The target is a plasmid stabilization system protein from Gammaproteobacteria.

Target sequence: MPKVKVSKEAATELEEAAAWYEKEQVGLGSRLIDAFEHAIQLLREPNPPLTPVQGEAARLGGKKLILHRFPFSLITVQFDQTITVVAFAHHSRKPGYWKERINL

Starting minibinder sequence: NFVDFKPLFKLFYQVLKSMFEMGVPPEHSEFLLSIARQLVADPDVDFSKMTAREIVSVAIDLKKEGKSHDEILNELQRRLR

Structure prediction before any mutation:
């Protein structure tokens, strides 16, 4: 099973999103955290539902896991037996804003 | 620059749950989740010394007293050592 790590930047993005959703509706921030945790479990499975990211970052090994119920993706890179979540990216953000976090 | 996401998610859940049960307005979510993240990141913090509900209560009381984010974090770190 691959080891999964979450970068400080991705964790901050999750925190900010959870706080924002909780202000929209009590309990919705908790549901976002549930979706993120479920996504982490999917990354540990043999065939995680990953697709290549757009642009040059795909050449650097960037992939994404798209959440079902929220307009966010987990941006990942894998090195050896470790998958690192480098961003928790809202779909409206500039594509590839997290590119500098992938230093392969 | 990685976080231990299991205790982070657990504390986030417990903080949001405690806020709801205590009637703390959701406008405080950003402040409280930021405190929680910083506490989880501190290796000297011992979470057996305070519940998430107690952490929320102390943080909100200190905020109402006019304490800064850093003052509140430092006080909680002292209590959790």

All structures and binding outcomes here are computed predictions, not measurements.

Round 1. The starting design is the first template, the best design so far against which swaps are judged. In its second helix, E27 grazes target K23 and L33 rests on target A18 and A19. What is the expected effect of E27Y with L33K?

Prediction: Binding is expected to diminish sharply, and no reliable bound arrangement emerges. Placing a charge against two alanine methyl groups is a plausible cause, though this pair cannot separate the swaps.

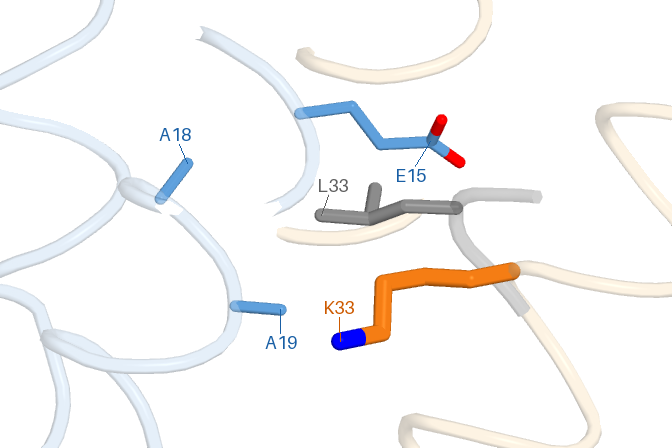
L33K, with the old side chain in gray, the new one in orange, and target E15, A18 and A19 in blue. In every panel, a dashed line is a polar contact in that particular model; the discussion ignores those that don't recur across predictions.

Round 2. How does L33E alone, replacing the leucine that covers target A18 and A19, alter recognition of the target?

Prediction: Modelled recognition worsens greatly, and the binder cannot be placed with confidence. This one swap is enough, probably because the alanines suit a snug nonpolar partner and offer nothing to a carboxylate.

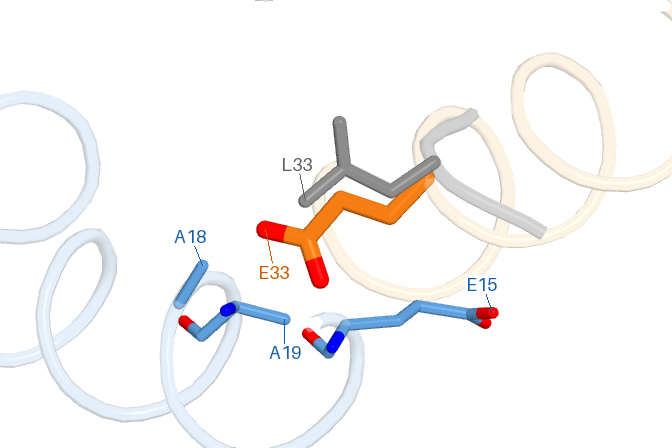
L33E laid onto the earlier design's pose, with target E15, A18 and A19.

Round 3. E27G removes the side chain that grazes target K23, and L33K replaces the leucine on target A18 and A19. True or false: this variant binds less well than the template?

Prediction: True, it is predicted to bind far less well, with no dependable pose. Glycine and tyrosine at binder position 27 give the same result, which casts suspicion on the shared L33K.

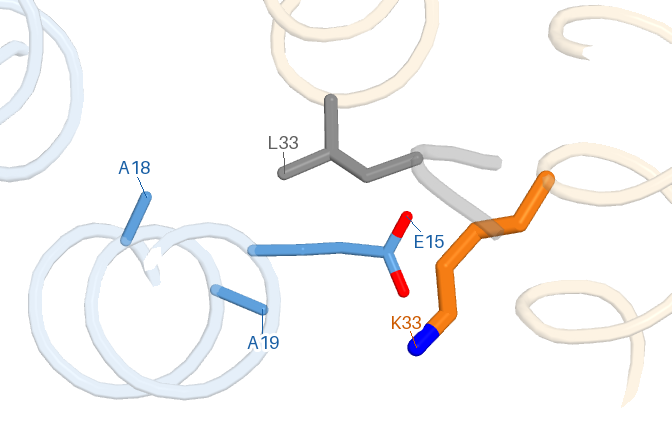
L33K beside target E15, A18 and A19.

Round 4. Binder F9, in the first helix, lies against target L14, I33, F36 and E37, while binder L33 covers the alanine pair. Does F9L with L33R push affinity up or down?

Prediction: Predicted affinity goes far down, and the complex is too uncertain to show new contacts. Arginine probably fits the alanines poorly, while the part played by F9L is unknown.

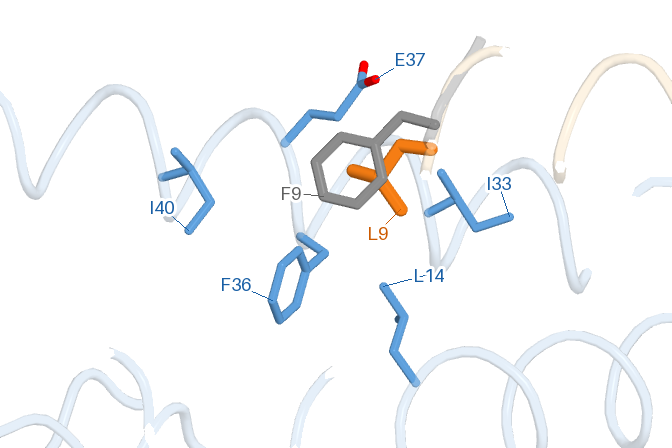
F9L among target L14, I33, F36, E37 and I40.

Round 5. Binder N1, in the opening loop, shares a backbone hydrogen bond with target K8, and binder L33 meets target A18 and A19. Does N1E with L33Y affect binding?

Prediction: It seems to: computed binding weakens greatly, leaving no convincing pose. A backbone bond should tolerate many side chains, so the likelier problem is tyrosine's bulk in a space that fits leucine.

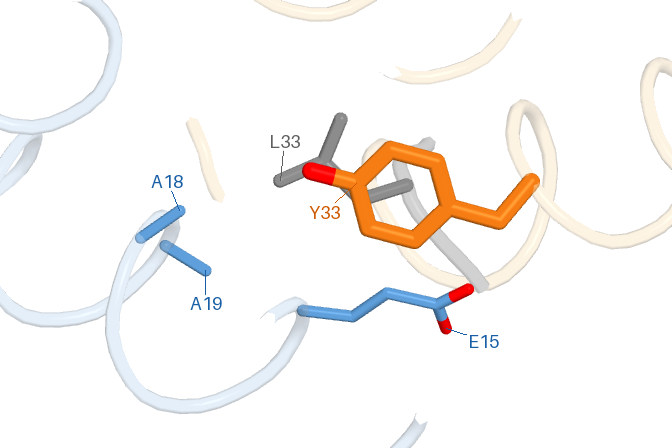
L33Y beside target E15, A18 and A19.

Round 6. In the binder's first helix, F9 touches target L14, I33, F36 and E37, and L16 touches target E22 and G29. After F9L with L16Y, does the binder bind more or less avidly?

Prediction: Less avidly, as modelled. L9 keeps only target F36 and E37. Y16 retains leucine's contacts, adds target S30 and I33, and hydrogen-bonds to the backbone of target A18. However, binder Y13, F20 and L33 lose their packing against target S30, V26 and A18, respectively. The larger ring may displace its neighbours, though neither swap is tested alone.

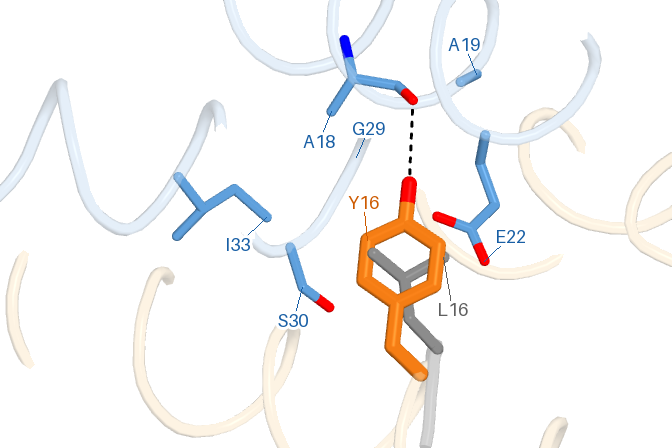
L16Y among target A18, A19, E22, G29, S30 and I33.

Round 7. Binder N1 bonds to the backbone of target K8, and P26, in the binder's second helix, leans on target E22. What effect is expected from N1F with P26L?

Prediction: Binding is expected to diminish. F1 keeps the backbone bond, while L26 meets target V26 instead of E22. Compact, rigid proline may help seat the second helix, but phenylalanine could carry a cost too.

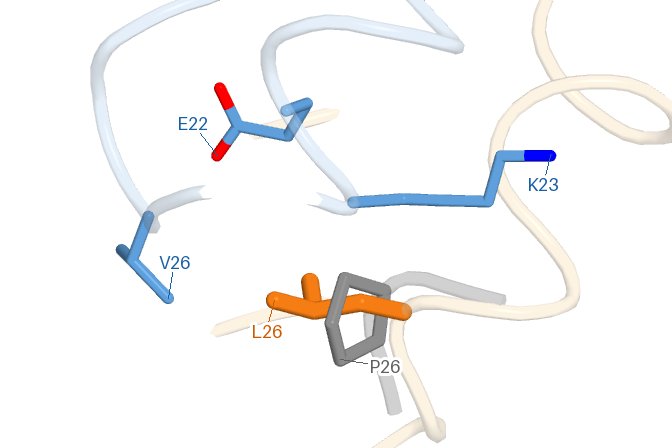
P26L near target E22, K23 and V26.

Round 8. Binder E27 lightly brushes target K23, and binder L33 sits over target A18 and A19. How does E27H with L33F alter recognition?

Prediction: Predicted recognition worsens greatly, and no trustworthy arrangement appears. Phenylalanine is nonpolar, so if it is responsible, this spot selects for shape as well as hydrophobicity.

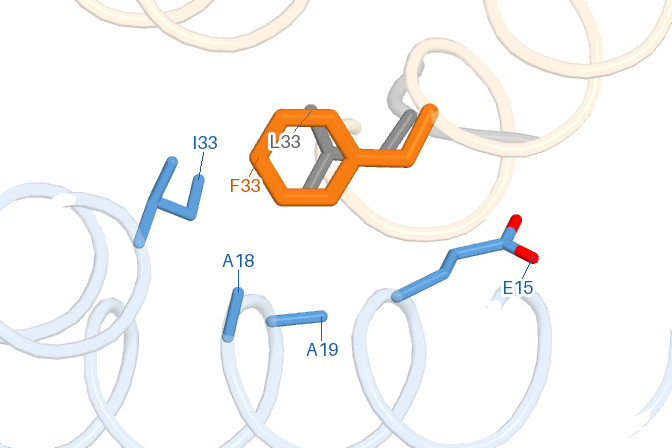
L33F with target E15, A18, A19 and I33.

Round 9. F20, in the binder's first helix, touches V26 in a target loop, and binder E27 skims target K23. True or false: with F20W and E27G, the binder no longer binds as well as the template?

Prediction: True, modelled binding is much weaker, and the pose is uncertain. A larger aromatic ring may be hard to accommodate beside the loop, or glycine may loosen the second helix.

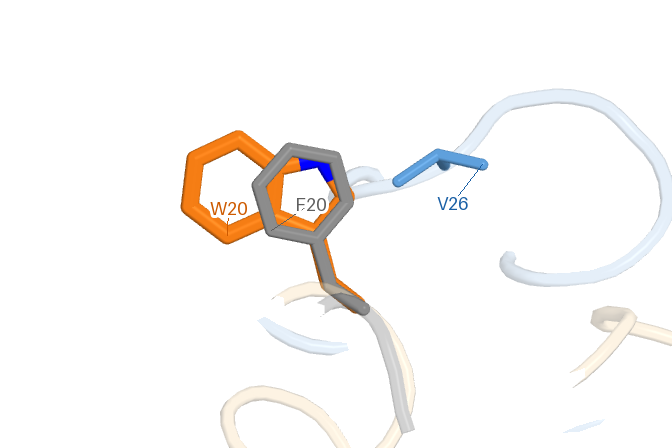
F20W beside target V26.

Round 10. F20K alone replaces the ring touching target V26 with a flexible, charged chain. Does affinity go up or down?

Prediction: Predicted affinity goes far up, and this variant becomes the template. K20 still lies against target V26, now joined by binder P26, while binder F9, F12 and Y13 lose their packing on target I33. These contacts hardly explain so large a gain. Perhaps lysine suits the site better than an aromatic ring because its carbons can touch valine while its charge stays in water.

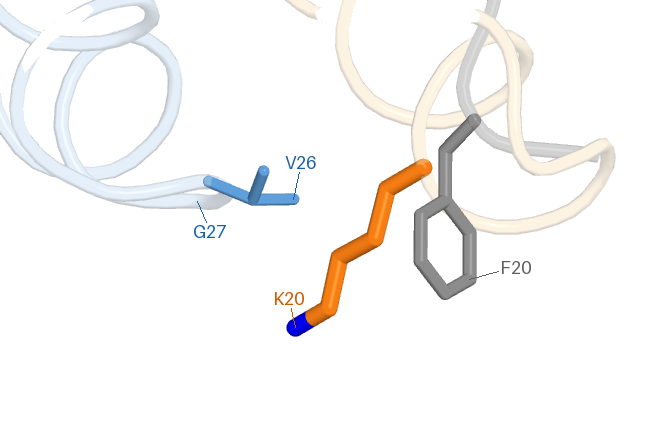
F20K beside target V26 and G27.

Round 11. Binder F9 now touches target A11, L14, F36 and E37, and S29, in the binder's second helix, touches target A19 and E22. Does F9L with S29A affect binding?

Prediction: It seems to: computed binding improves, and both swaps enter the template. L9 settles against target I33, F36 and E37, A29 keeps serine's partners, and binder F12 regains target I33. Alanine favors helices and plausibly suits the methyl group of target A19, but neither swap can take the credit alone.

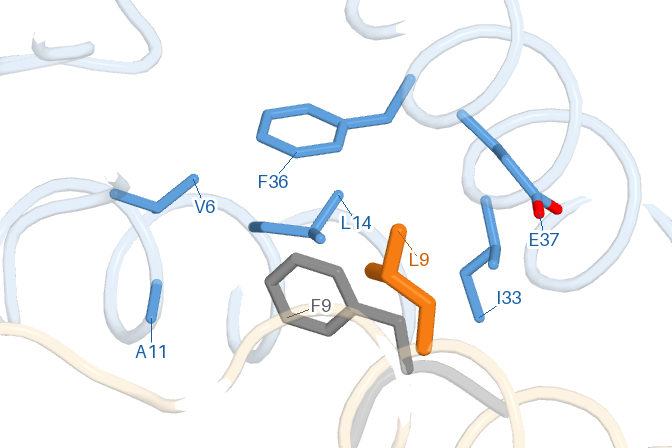
F9L among target V6, A11, L14, I33, F36 and E37.

Round 12. Y13, in the binder's first helix, now rests on target S30, while E30, in its second, forms a salt bridge with target K23. After Y13R with E30Q, is binding more or less avid?

Prediction: More avid, as modelled, and both swaps are carried forward. R13 forms salt bridges with target D34 and E37. Q30 touches target A19 and hydrogen-bonds to target E15, which loses its bond to the backbone of binder S34. Together the swaps probably give this acidic surface better polar partners and less negative charge to repel.

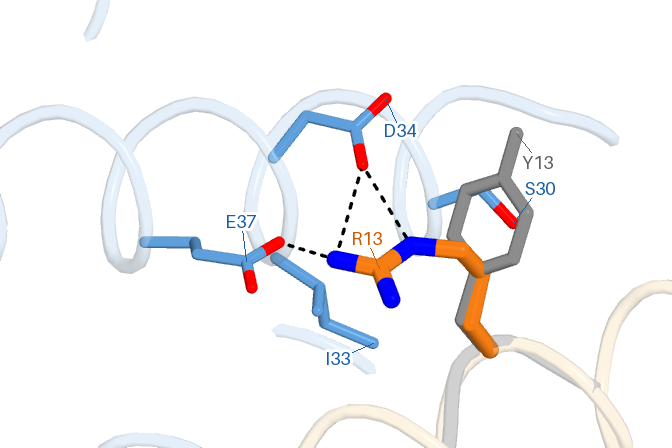
Y13R with target S30, I33, D34 and E37.

Round 13. In the current template, L33 still covers target A18 and A19. What is the expected effect of L33K alone?

Prediction: Binding is expected to fall steeply, with no credible pose remaining. Lysine here needs no second swap to do the damage, which supports the idea that the alanines require a closely fitting nonpolar side chain.

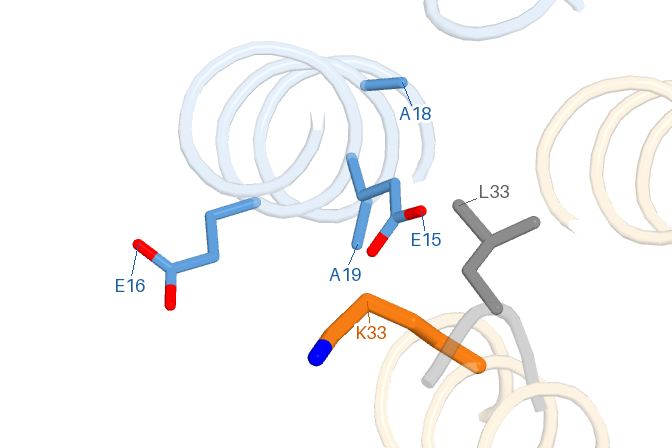
L33K beside target E15, E16, A18 and A19.

Round 14. In the binder's first helix, F5 contacts target V6 and I40, and F12 contacts target L14, E15 and I33. How does F5S with F12D alter recognition?

Prediction: Modelled recognition worsens. S5 hydrogen-bonds to the backbone of target V4 and touches target V4 and I40, but loses V6. D12 keeps only target I33, and binder V3 loses its packing. Reduced nonpolar coverage is a likely cause, perhaps along with repulsion between D12 and target E15.

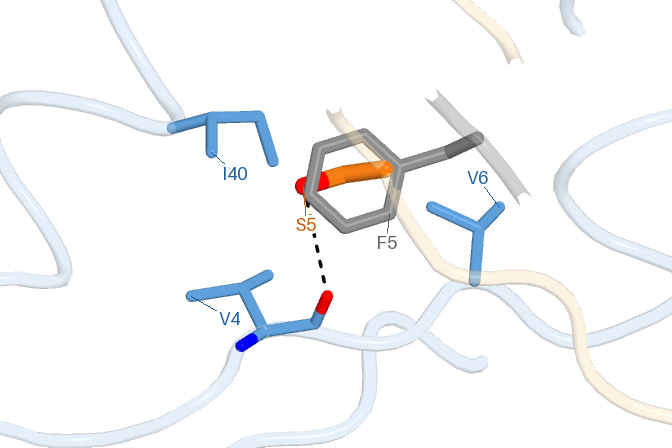
F5S near target V4, V6 and I40.

Round 15. F5W enlarges the binder ring lying against target V6 and I40. True or false: this variant binds less well than the template?

Prediction: False, it is predicted to bind about as well, and the template stays. W5 keeps both contacts and adds a hydrogen bond to the backbone of target V4. Covering the nonpolar patch seems to matter more than gaining that bond.

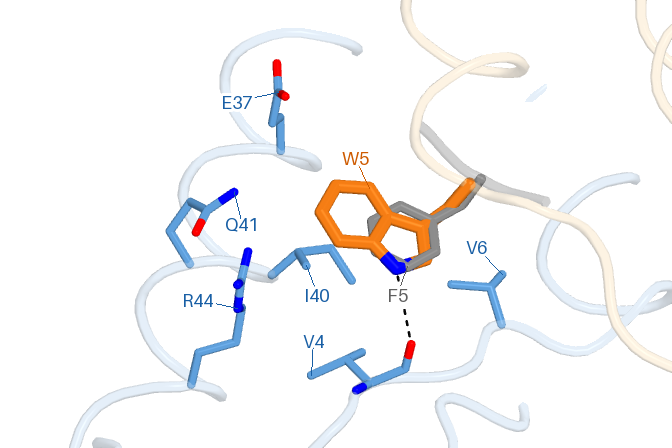
F5W among target V4, V6, E37, I40, Q41 and R44.

Round 16. F2, in the binder's opening loop, lies on target K5, V6 and T84, and binder L9 meets target I33, F36 and E37. Does F2G with L9I move affinity up or down?

Prediction: Neither, it seems: computed affinity is about level, and the swaps are not kept. G2 only skims target K5, V6 and S7, and I9 retains target F36 and E37. Binder N1 loses its backbone bond and V3 some packing, while binder F5 gains a backbone bond with target V4 and contacts with target V4 and R44. The gains may offset the losses.

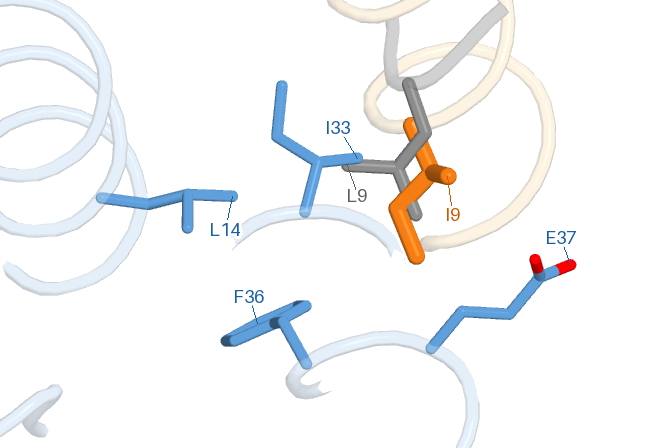
L9I with target L14, I33, F36 and E37.

Round 17. Binder R13 pairs its charge with target D34 and E37. Does R13Q affect binding?

Prediction: It doesn't appear to: predicted binding is similar, and R13 stays. Q13 hydrogen-bonds to target S30 and D34 and rests against target S30 and I33. A neutral polar side chain can apparently make up for the salt bridges.

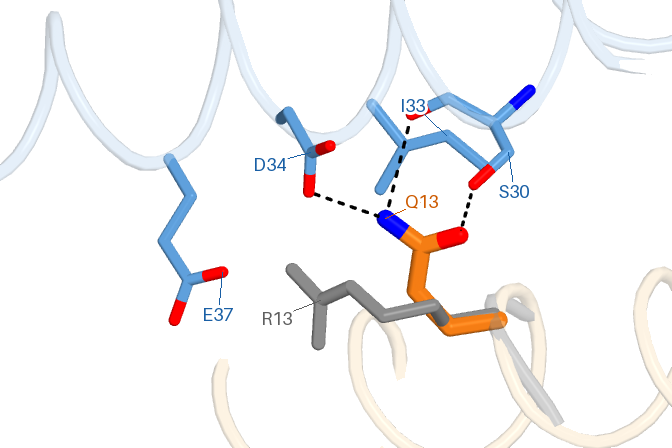
R13Q with target S30, I33, D34 and E37.

Round 18. Binder R13 bridges to target D34 and E37, while S18, in the same binder helix, has no lasting target contact. After R13K with S18T, does the binder bind more or less avidly?

Prediction: Apparently neither: modelled binding looks unchanged, and the template is retained. K13 preserves the salt bridges and touches target I33, while T18 also finds no steady partner. Both swaps conserve the original chemistry, which probably explains the result.

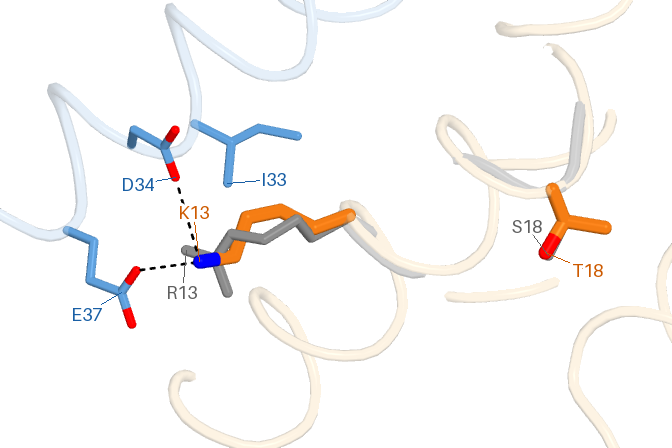
R13K and S18T, with target I33, D34 and E37.

The best design overall comes from round 12. It carries F9L, Y13R, F20K, S29A and E30Q, and is predicted to bind far better than the start, with a confidently modelled interface.

Final sequence: NFVDFKPLLKLFRQVLKSMKEMGVPPEHAQFLLSIARQLVADPDVDFSKMTAREIVSVAIDLKKEGKSHDEILNELQRRLR

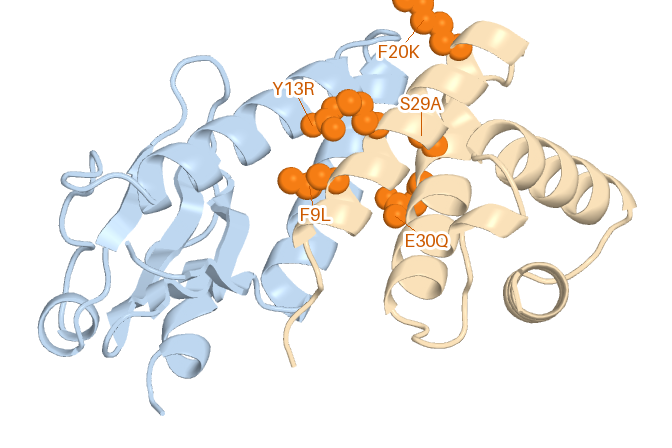
The whole final complex, with the target in pale blue, the binder in pale orange and the side chains that differ from the start as orange spheres.

The predictions favor a binder that covers this target's nonpolar patches with well-fitted side chains. The clearest preference is leucine at binder position 33, over target A18 and A19. The first helix does well with an aromatic ring at position 5 against target V6 and I40, leucine or isoleucine at 9 against target F36, and its F12 and L16 retained. The opening loop adds backbone bonds to target V6 and K8, and seems to tolerate some rearrangement.

Around that core, the predictions favor lysine at binder position 20 beside target V26, and a long polar side chain at 13 facing target D34, where arginine, lysine and glutamine serve about equally. In the binder's second helix, they favor P26, A29 and Q30, although each is tested only alongside another swap, and the unvaried R37 supplies a salt bridge to target E15. They argue against charged or aromatic residues at binder position 33, an aromatic ring at 20, and replacing both rings at 5 and 12 with small polar side chains.